User: Here are a target, a DUF3888 domain-containing protein from Paenibacillus lycopersici, and an 83-residue minibinder.

Target: MLLLLLLPHMEHELAKGYADVLKSPPMLYPYYVDVVNTERLNGFRGFSLRIVLDAVPTVGPHIAVGEDKFTFDISPIADVKLVRYEHVKGPDPSSFPPNYKDLLK

Starting binder: QNPSSNERRFARILLALALGVISDGGDPKEVMRLADRAYEDARRKGVTSPREQLRSVIDFASKEDSESAKYMREIAEMLLKLI

Backbone model:
């Protein structure tokens, strides 16, 4: 999948962003990543694009730990560039199954 | 298997193309699925230059019966003129 080009960048940021609250880095499954916005940077029909992705990282048996947004700049001629990482919410310990609360720090 | 630098470049080009279609009103899930199929089709054919890869995408999109494919073909033709 073409979004797999971006996944290593997102996982790197999630490992850093959750390091203080999770015992292990969260995982990111492609089906938990949505394209929520796109924008042309160079005017109409330009090929320099800005994309916003909304992601739900997980731990253990697909337990959602939060919501995070990533902004990338994409073009035909340059490597992808992570422009912004935003942690939107979570983790919420009260939403964890009781037998998985030890995954939290 | 790690993709070559040409495969990464083509993936980036096709991702930019697909995002352009989405920016023009295409359904994100439909367009991304279509672009993934076009990517794999070009890889299976073994084309390696950006122009040949775009021509392969145009040929692929011309055989698809959807509005997203029509847009993808039109944008690919425009990009081909720029490179």

What does the site look like?

Reply: The target offers a leucine-rich N-terminal helix, strands bearing Thr38, Arg40, Leu49 and Ile74, and loops bearing Arg45, Phe47 and Pro76. The binder's first helix makes most of the contacts, its second meets the target's N-terminus, and its fourth reaches the target's Phe47 loop. Every structure and binding outcome here is an in silico prediction, not a measurement. Each trial alters the parent, the best binder so far.

User: Binder Ile22 rests on target Thr38, and binder Ala35 grazes target Leu2. Would Ile22Ser+Ala35Met be an upgrade?

Reply: No, a predicted downgrade, with no reliable pose. Serine may give up nonpolar contact, or methionine may crowd the interface.

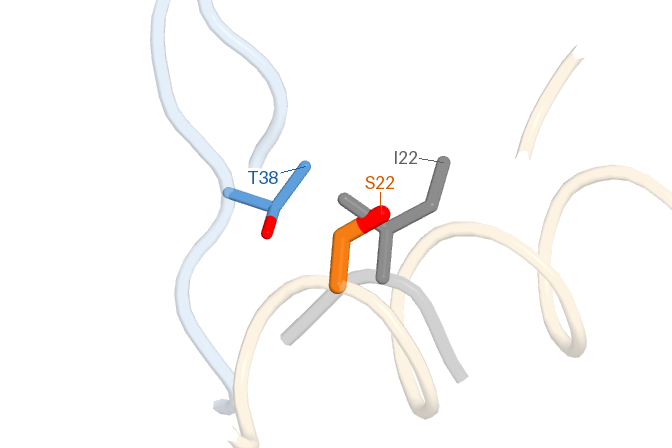
Ile22Ser beside target Thr38, with the old side chain gray, the new one orange and target residues blue. Here and below, any dashes link polar atoms that lie close in one sampled model; the text counts only contacts that most of the models share.

User: Binder Leu15 lies against target Leu6 and Ile74, while binder Asp24 forms a salt bridge with target Arg40. Is binding preserved, improved or reduced following Leu15Glu+Asp24Pro?

Reply: Reduced, in the prediction, and the pose is uncertain. Placing a charge among nonpolar residues and losing a salt bridge are both plausible costs.

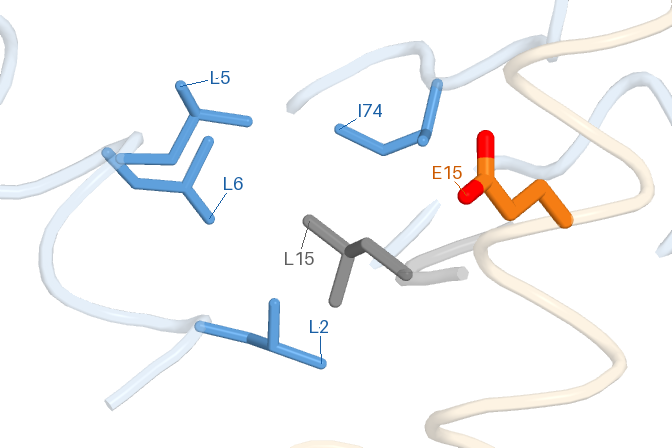
Leu15Glu, overlaid on the parent's pose, with target Leu2, Leu5, Leu6 and Ile74.

User: Would Ile22Leu+Leu82Pro hurt the grip? The old residues touch target Thr38 and Phe47, respectively.

Reply: Yes, it is expected to weaken binding, and no clear pose emerges. Leucine branches differently from isoleucine, and proline could disturb the fourth helix's end.

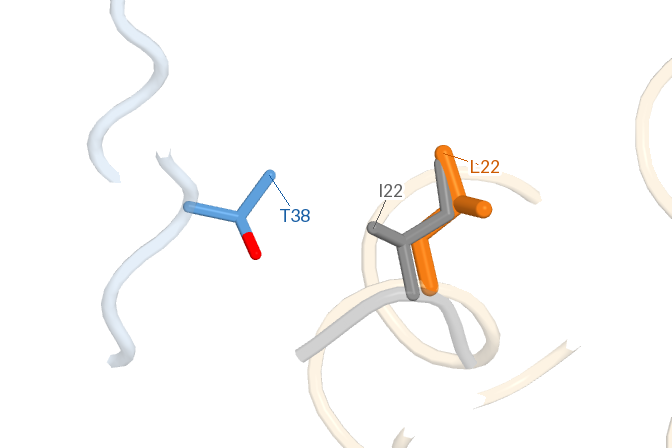
Ile22Leu beside target Thr38.

User: Suppose Leu15Phe alone replaces the leucine touching target Leu6 and Ile74. An upgrade?

Reply: No, a computed downgrade, without a dependable pose. Phenylalanine is still hydrophobic, so the spot probably demands a particular size and shape too.

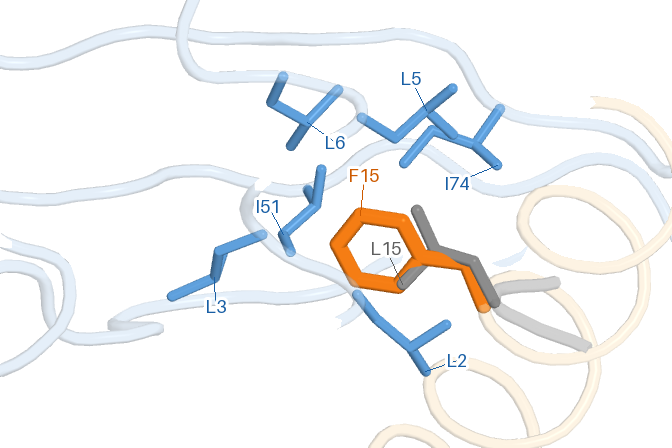
Leu15Phe among target Leu2, Leu3, Leu5, Leu6, Ile51 and Ile74.

User: Binder Asp24 pairs with target Arg40, and binder Ile75 leans on target Phe47. Is binding preserved, improved or reduced after Asp24Tyr+Ile75Phe?

Reply: Reduced, by prediction, with the placement unresolved. Tyrosine cannot supply the salt bridge, though the added bulk at 75 could also matter.

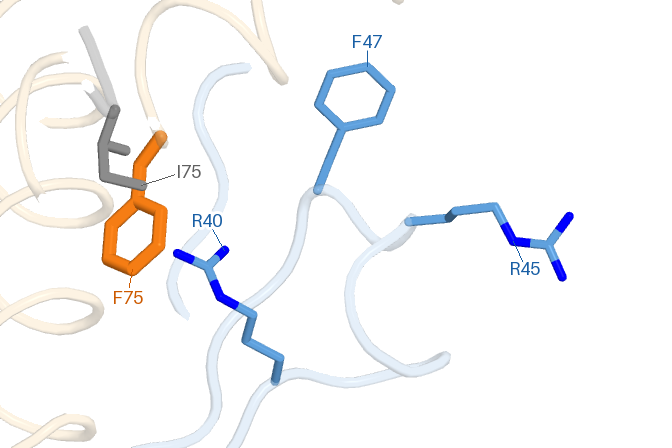
Ile75Phe near target Arg40, Arg45 and Phe47.

User: Binder Leu14 and Tyr39 both contact target Leu2, and binder Ile22 meets target Thr38. Would Leu14Gly+Ile22Met+Tyr39Thr hurt?

Reply: Yes, modelled binding weakens, and the pose is doubtful. The target's Leu2 probably loses cover, and glycine may loosen the helix, but no substitution is isolated.

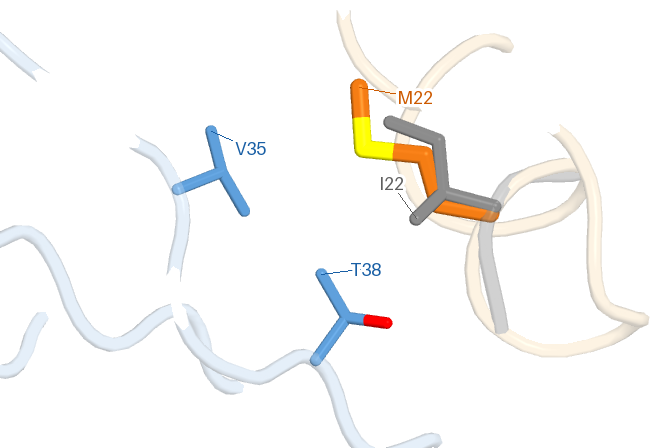
Ile22Met near target Val35 and Thr38.

User: Binder Leu15 touches target Leu6 and Ile74; binder Leu19 touches target Leu49, Ile51 and Ile74. Would Leu15Trp+Leu19Tyr be an upgrade?

Reply: No, a predicted downgrade, lacking a trustworthy pose. Two large rings may overfill this patch, consistent with Leu15Phe.

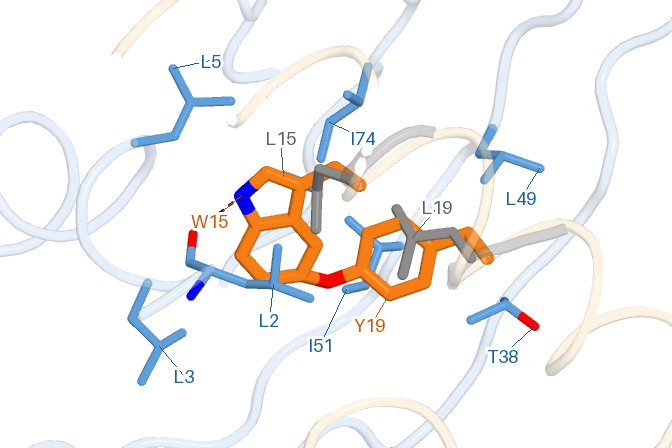
Leu15Trp and Leu19Tyr with target Leu2, Leu3, Leu5, Thr38, Leu49, Ile51 and Ile74.

User: Binder Arg12 touches target Leu5, hydrogen-bonds to the target's Ser75 and Ala78 backbone, and pairs with its Asp79. Binder Ser23 makes a backbone hydrogen bond to target Thr38. Is binding preserved, improved or reduced following Arg12Val+Ser23Ala?

Reply: Improved, in the prediction, so this becomes the parent. Val12 sits against target Leu5 and Asp79, Ala23 meets target Glu39, and binder Arg8 takes over the Asp79 salt bridge. Compact valine may fit better while the charge pairing survives, though helix-favoring alanine could contribute.

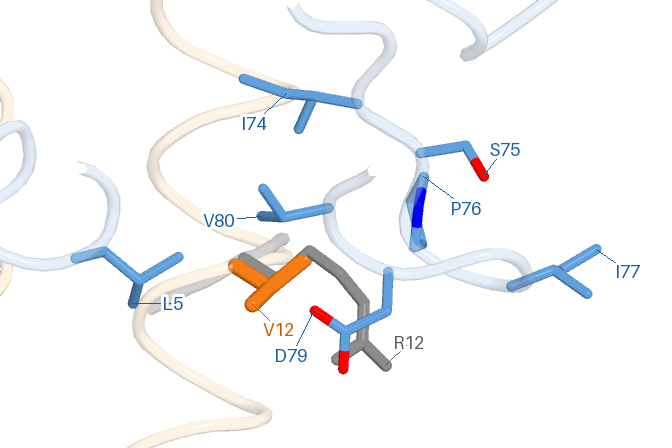
Arg12Val with target Leu5, Ile74, Ser75, Pro76, Ile77, Asp79 and Val80.

User: Binder Val12 now touches target Leu5 and Asp79, binder Asp24 pairs with target Arg40, and binder Gln53 has no consistent contact. Would Val12Thr+Asp24Glu+Gln53Phe hurt?

Reply: Yes, expected binding weakens, and no pose is convincing. A hydroxyl may suit the target's Leu5 poorly, but the three effects cannot be separated.

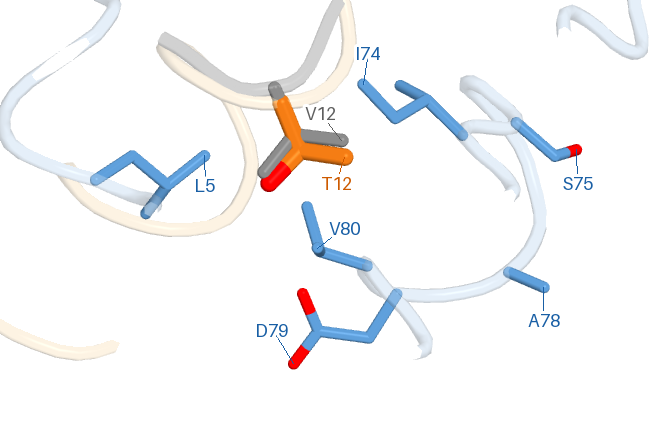
Val12Thr with target Leu5, Ile74, Ser75, Ala78, Asp79 and Val80.

User: Binder Leu19 contacts target Thr38, Leu49, Ile51 and Ile74; binder Asp24 and Leu82 engage target Arg40 and Phe47, respectively. Would Leu19Thr+Asp24Glu+Leu82Gln be an upgrade?

Reply: Yes, a predicted upgrade, and all three carry forward. Thr19 keeps target Thr38 and Leu49, Glu24 lies along target Arg40 while retaining the salt bridge, and Gln82 has no stable partner. Binder Ala23 gains a backbone hydrogen bond to target Thr38, binder Pro28 reaches target Val35, and binder Met32 leaves target Leu2. Perhaps smaller threonine lets the helix settle closer. Asp24Glu alone seems unlikely to explain the previous trial.

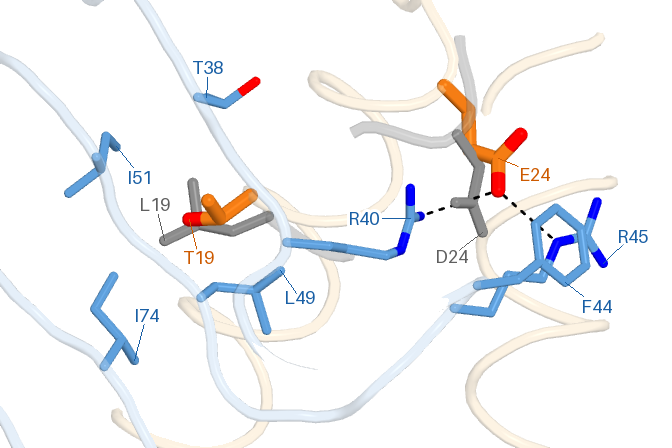
Leu19Thr and Asp24Glu with target Thr38, Arg40, Phe44, Arg45, Leu49, Ile51 and Ile74.

User: Binder Val12 still meets target Leu5 and Asp79, while binder Glu74 has no regular partner. Is binding preserved, improved or reduced with Val12Tyr+Glu74His?

Reply: Sharply reduced, as modelled. Tyr12 contacts target Asp79 and Val80, and His74 remains unengaged. Despite gains elsewhere, binder Arg8 loses target Leu5 and its Asp79 salt bridge, suggesting that the ring displaces it.

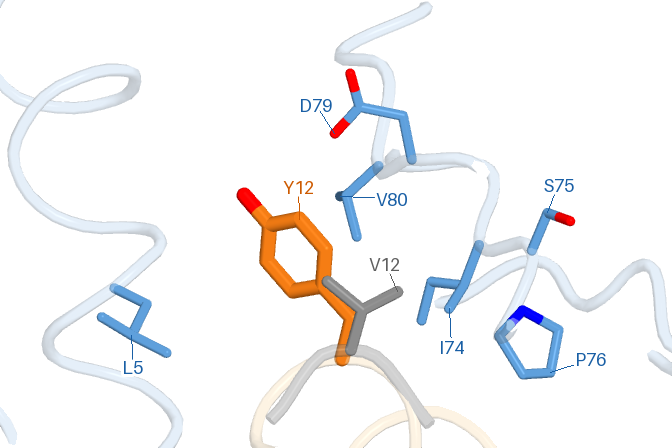
Val12Tyr with target Leu5, Ile74, Ser75, Pro76, Asp79 and Val80.

User: Binder Ile22 now rests on target Val35 and Thr38. Would Ile22Asp hurt?

Reply: Yes, predicted binding is far weaker, with no credible pose. Aspartate probably pays heavily for putting a charge on a largely nonpolar contact.

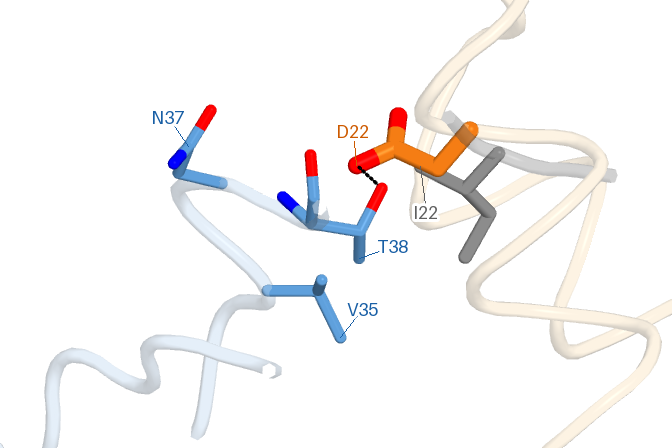
Ile22Asp near target Val35, Asn37 and Thr38.

User: Binder Gly20 makes a backbone hydrogen bond to target Arg40, and binder Leu79 touches target Phe47. Would Gly20Asp+Leu79Phe be an upgrade?

Reply: No, more of a wash in the prediction, so the parent stays. Asp20 forms a salt bridge with target Arg40, and Phe79 keeps target Phe47. However, the binder shifts, gaining contacts with target Ile77 and Ala78 but losing its Arg8 bridge to target Asp79 and its Leu15 contact with target Leu6. These may cancel out.

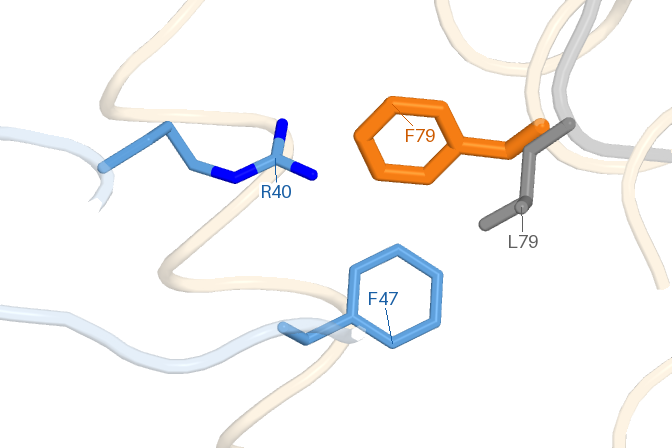
Leu79Phe near target Arg40 and Phe47, with the parent overlaid on the new pose.

User: Binder Met78 only brushes target Arg45. Is binding preserved, improved or reduced following Met78Glu?

Reply: Improved, as computed, giving a new parent. Glu78 rests against target Phe47, and binder Val12 gains target Val80. A negative charge plausibly suits this arginine-bearing loop, although Glu78 shows no salt bridge.

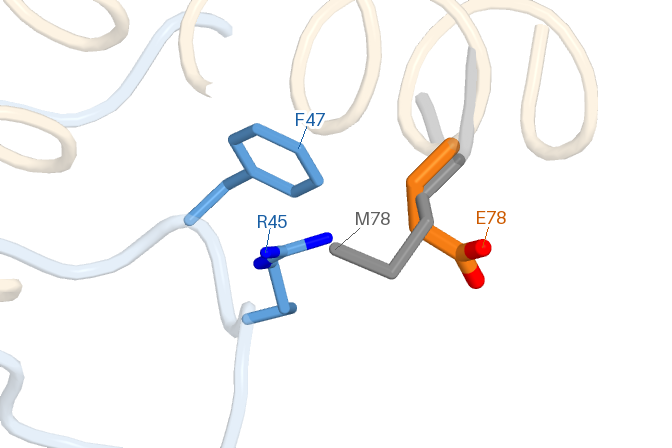
Met78Glu beside target Arg45 and Phe47.

User: Binder Leu14 touches target Leu2, binder Glu74 now pairs with target Arg45, and binder Ile75 contacts target Arg45 and Phe47. Would Leu14Gly+Glu74Val+Ile75Pro hurt?

Reply: Yes, it is predicted to weaken binding. Gly14, Val74 and Pro75 merely graze target Leu2, Arg45 and Phe47, respectively, and binder Glu24 also loses a salt bridge to target Arg45. Glycine and proline may additionally destabilize their helices.

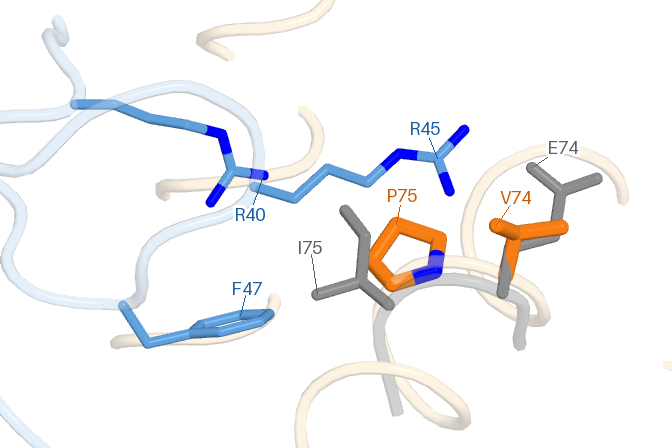
Glu74Val and Ile75Pro near target Arg40, Arg45 and Phe47.

User: Suppose Leu14Ala+Ile75Glu goes in, again altering the contacts with target Leu2, Arg45 and Phe47. An upgrade?

Reply: Yes, a modelled upgrade, and both are kept. Ala14 still reaches target Leu2, while Glu75 retains target Phe47 and forms a salt bridge with target Arg40. Binder Glu24 and Glu74 lose their bridges to target Arg45. The new pairing may outweigh that, and both residues suit helices better than glycine and proline.

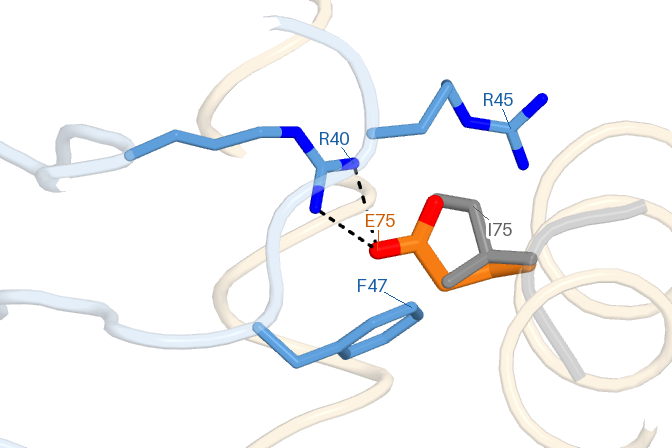
Ile75Glu near target Arg40, Arg45 and Phe47.

User: Binder Val12 sits against target Leu5 and Val80, and binder Gly20's backbone bonds to target Arg40. Is binding preserved, improved or reduced after Val12His+Gly20Phe?

Reply: Greatly reduced, in the prediction. His12 touches target Leu5 and Pro76 and hydrogen-bonds to target Asp79; Phe20 meets target Arg40, Gly46, Phe47 and Leu49. Yet binder Arg8 loses close contact with target Leu5 and Asp79, and binder Ala23 with target Thr38. The rings may prop the helix away.

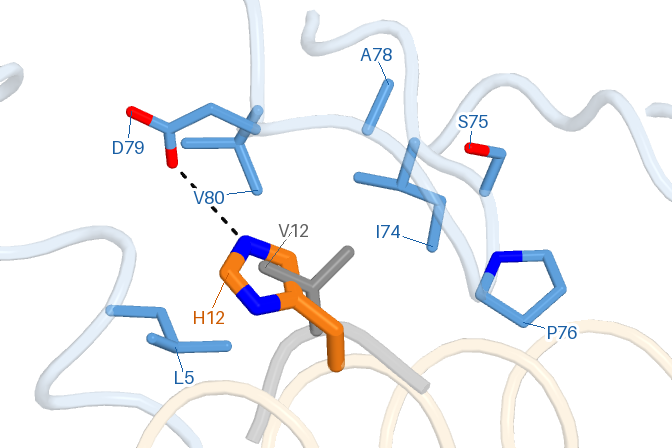
Val12His with target Leu5, Ile74, Ser75, Pro76, Ala78, Asp79 and Val80.

User: Which design is best overall?

Reply: The one carrying Arg12Val+Leu14Ala+Leu19Thr+Ser23Ala+Asp24Glu+Ile75Glu+Met78Glu+Leu82Gln. Its predicted binding is far better than the starting binder's, with a confidently modelled interface.

Final binder: QNPSSNERRFAVIALALATGVIAEGGDPKEVMRLADRAYEDARRKGVTSPREQLRSVIDFASKEDSESAKYMREEAEELLKQI

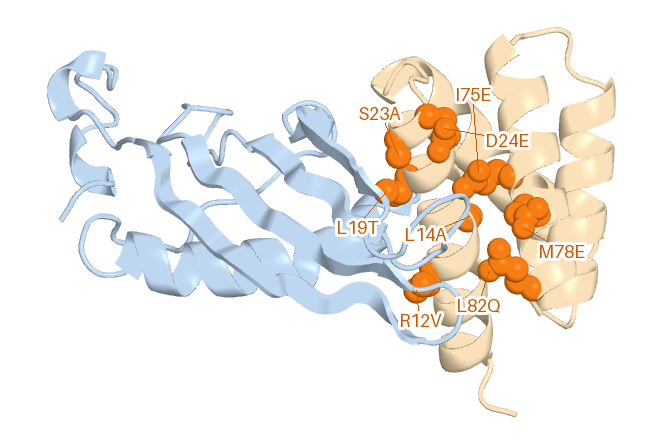
The final complex, with the target pale blue, the binder pale orange and the substituted side chains as orange spheres.

User: What does this target want from a binder?

Reply: The predictions favor a first helix with compact side chains: Val12 against target Leu5 and Val80, Ala14 against target Leu2, Thr19 against target Thr38, Leu49 and Ile74, and Ala23 against target Thr38 and Glu39. Most arrived in combinations, so individual credit is uncertain. Binder Leu15, against target Leu6 and Ile74, and binder Ile22, against target Thr38, look best kept, since every variant replacing either fares worse. Binder Met32, Asp36 and Tyr39 cover the target's N-terminus.

They also favor complementary charges: binder Arg8 for target Asp79, binder Glu24 and Glu75 for target Arg40, and binder Glu78 beside target Arg45. Binder Leu79 and Gln82 help surround target Phe47, with Gln82 now hydrogen-bonding to the target's Arg45 backbone.

They disfavor a ring at binder position 15 and a negative charge at 22. Less certainly, they disfavor rings at 12, 19 and 20, glycine at 14, and proline at 24, 75 and 82.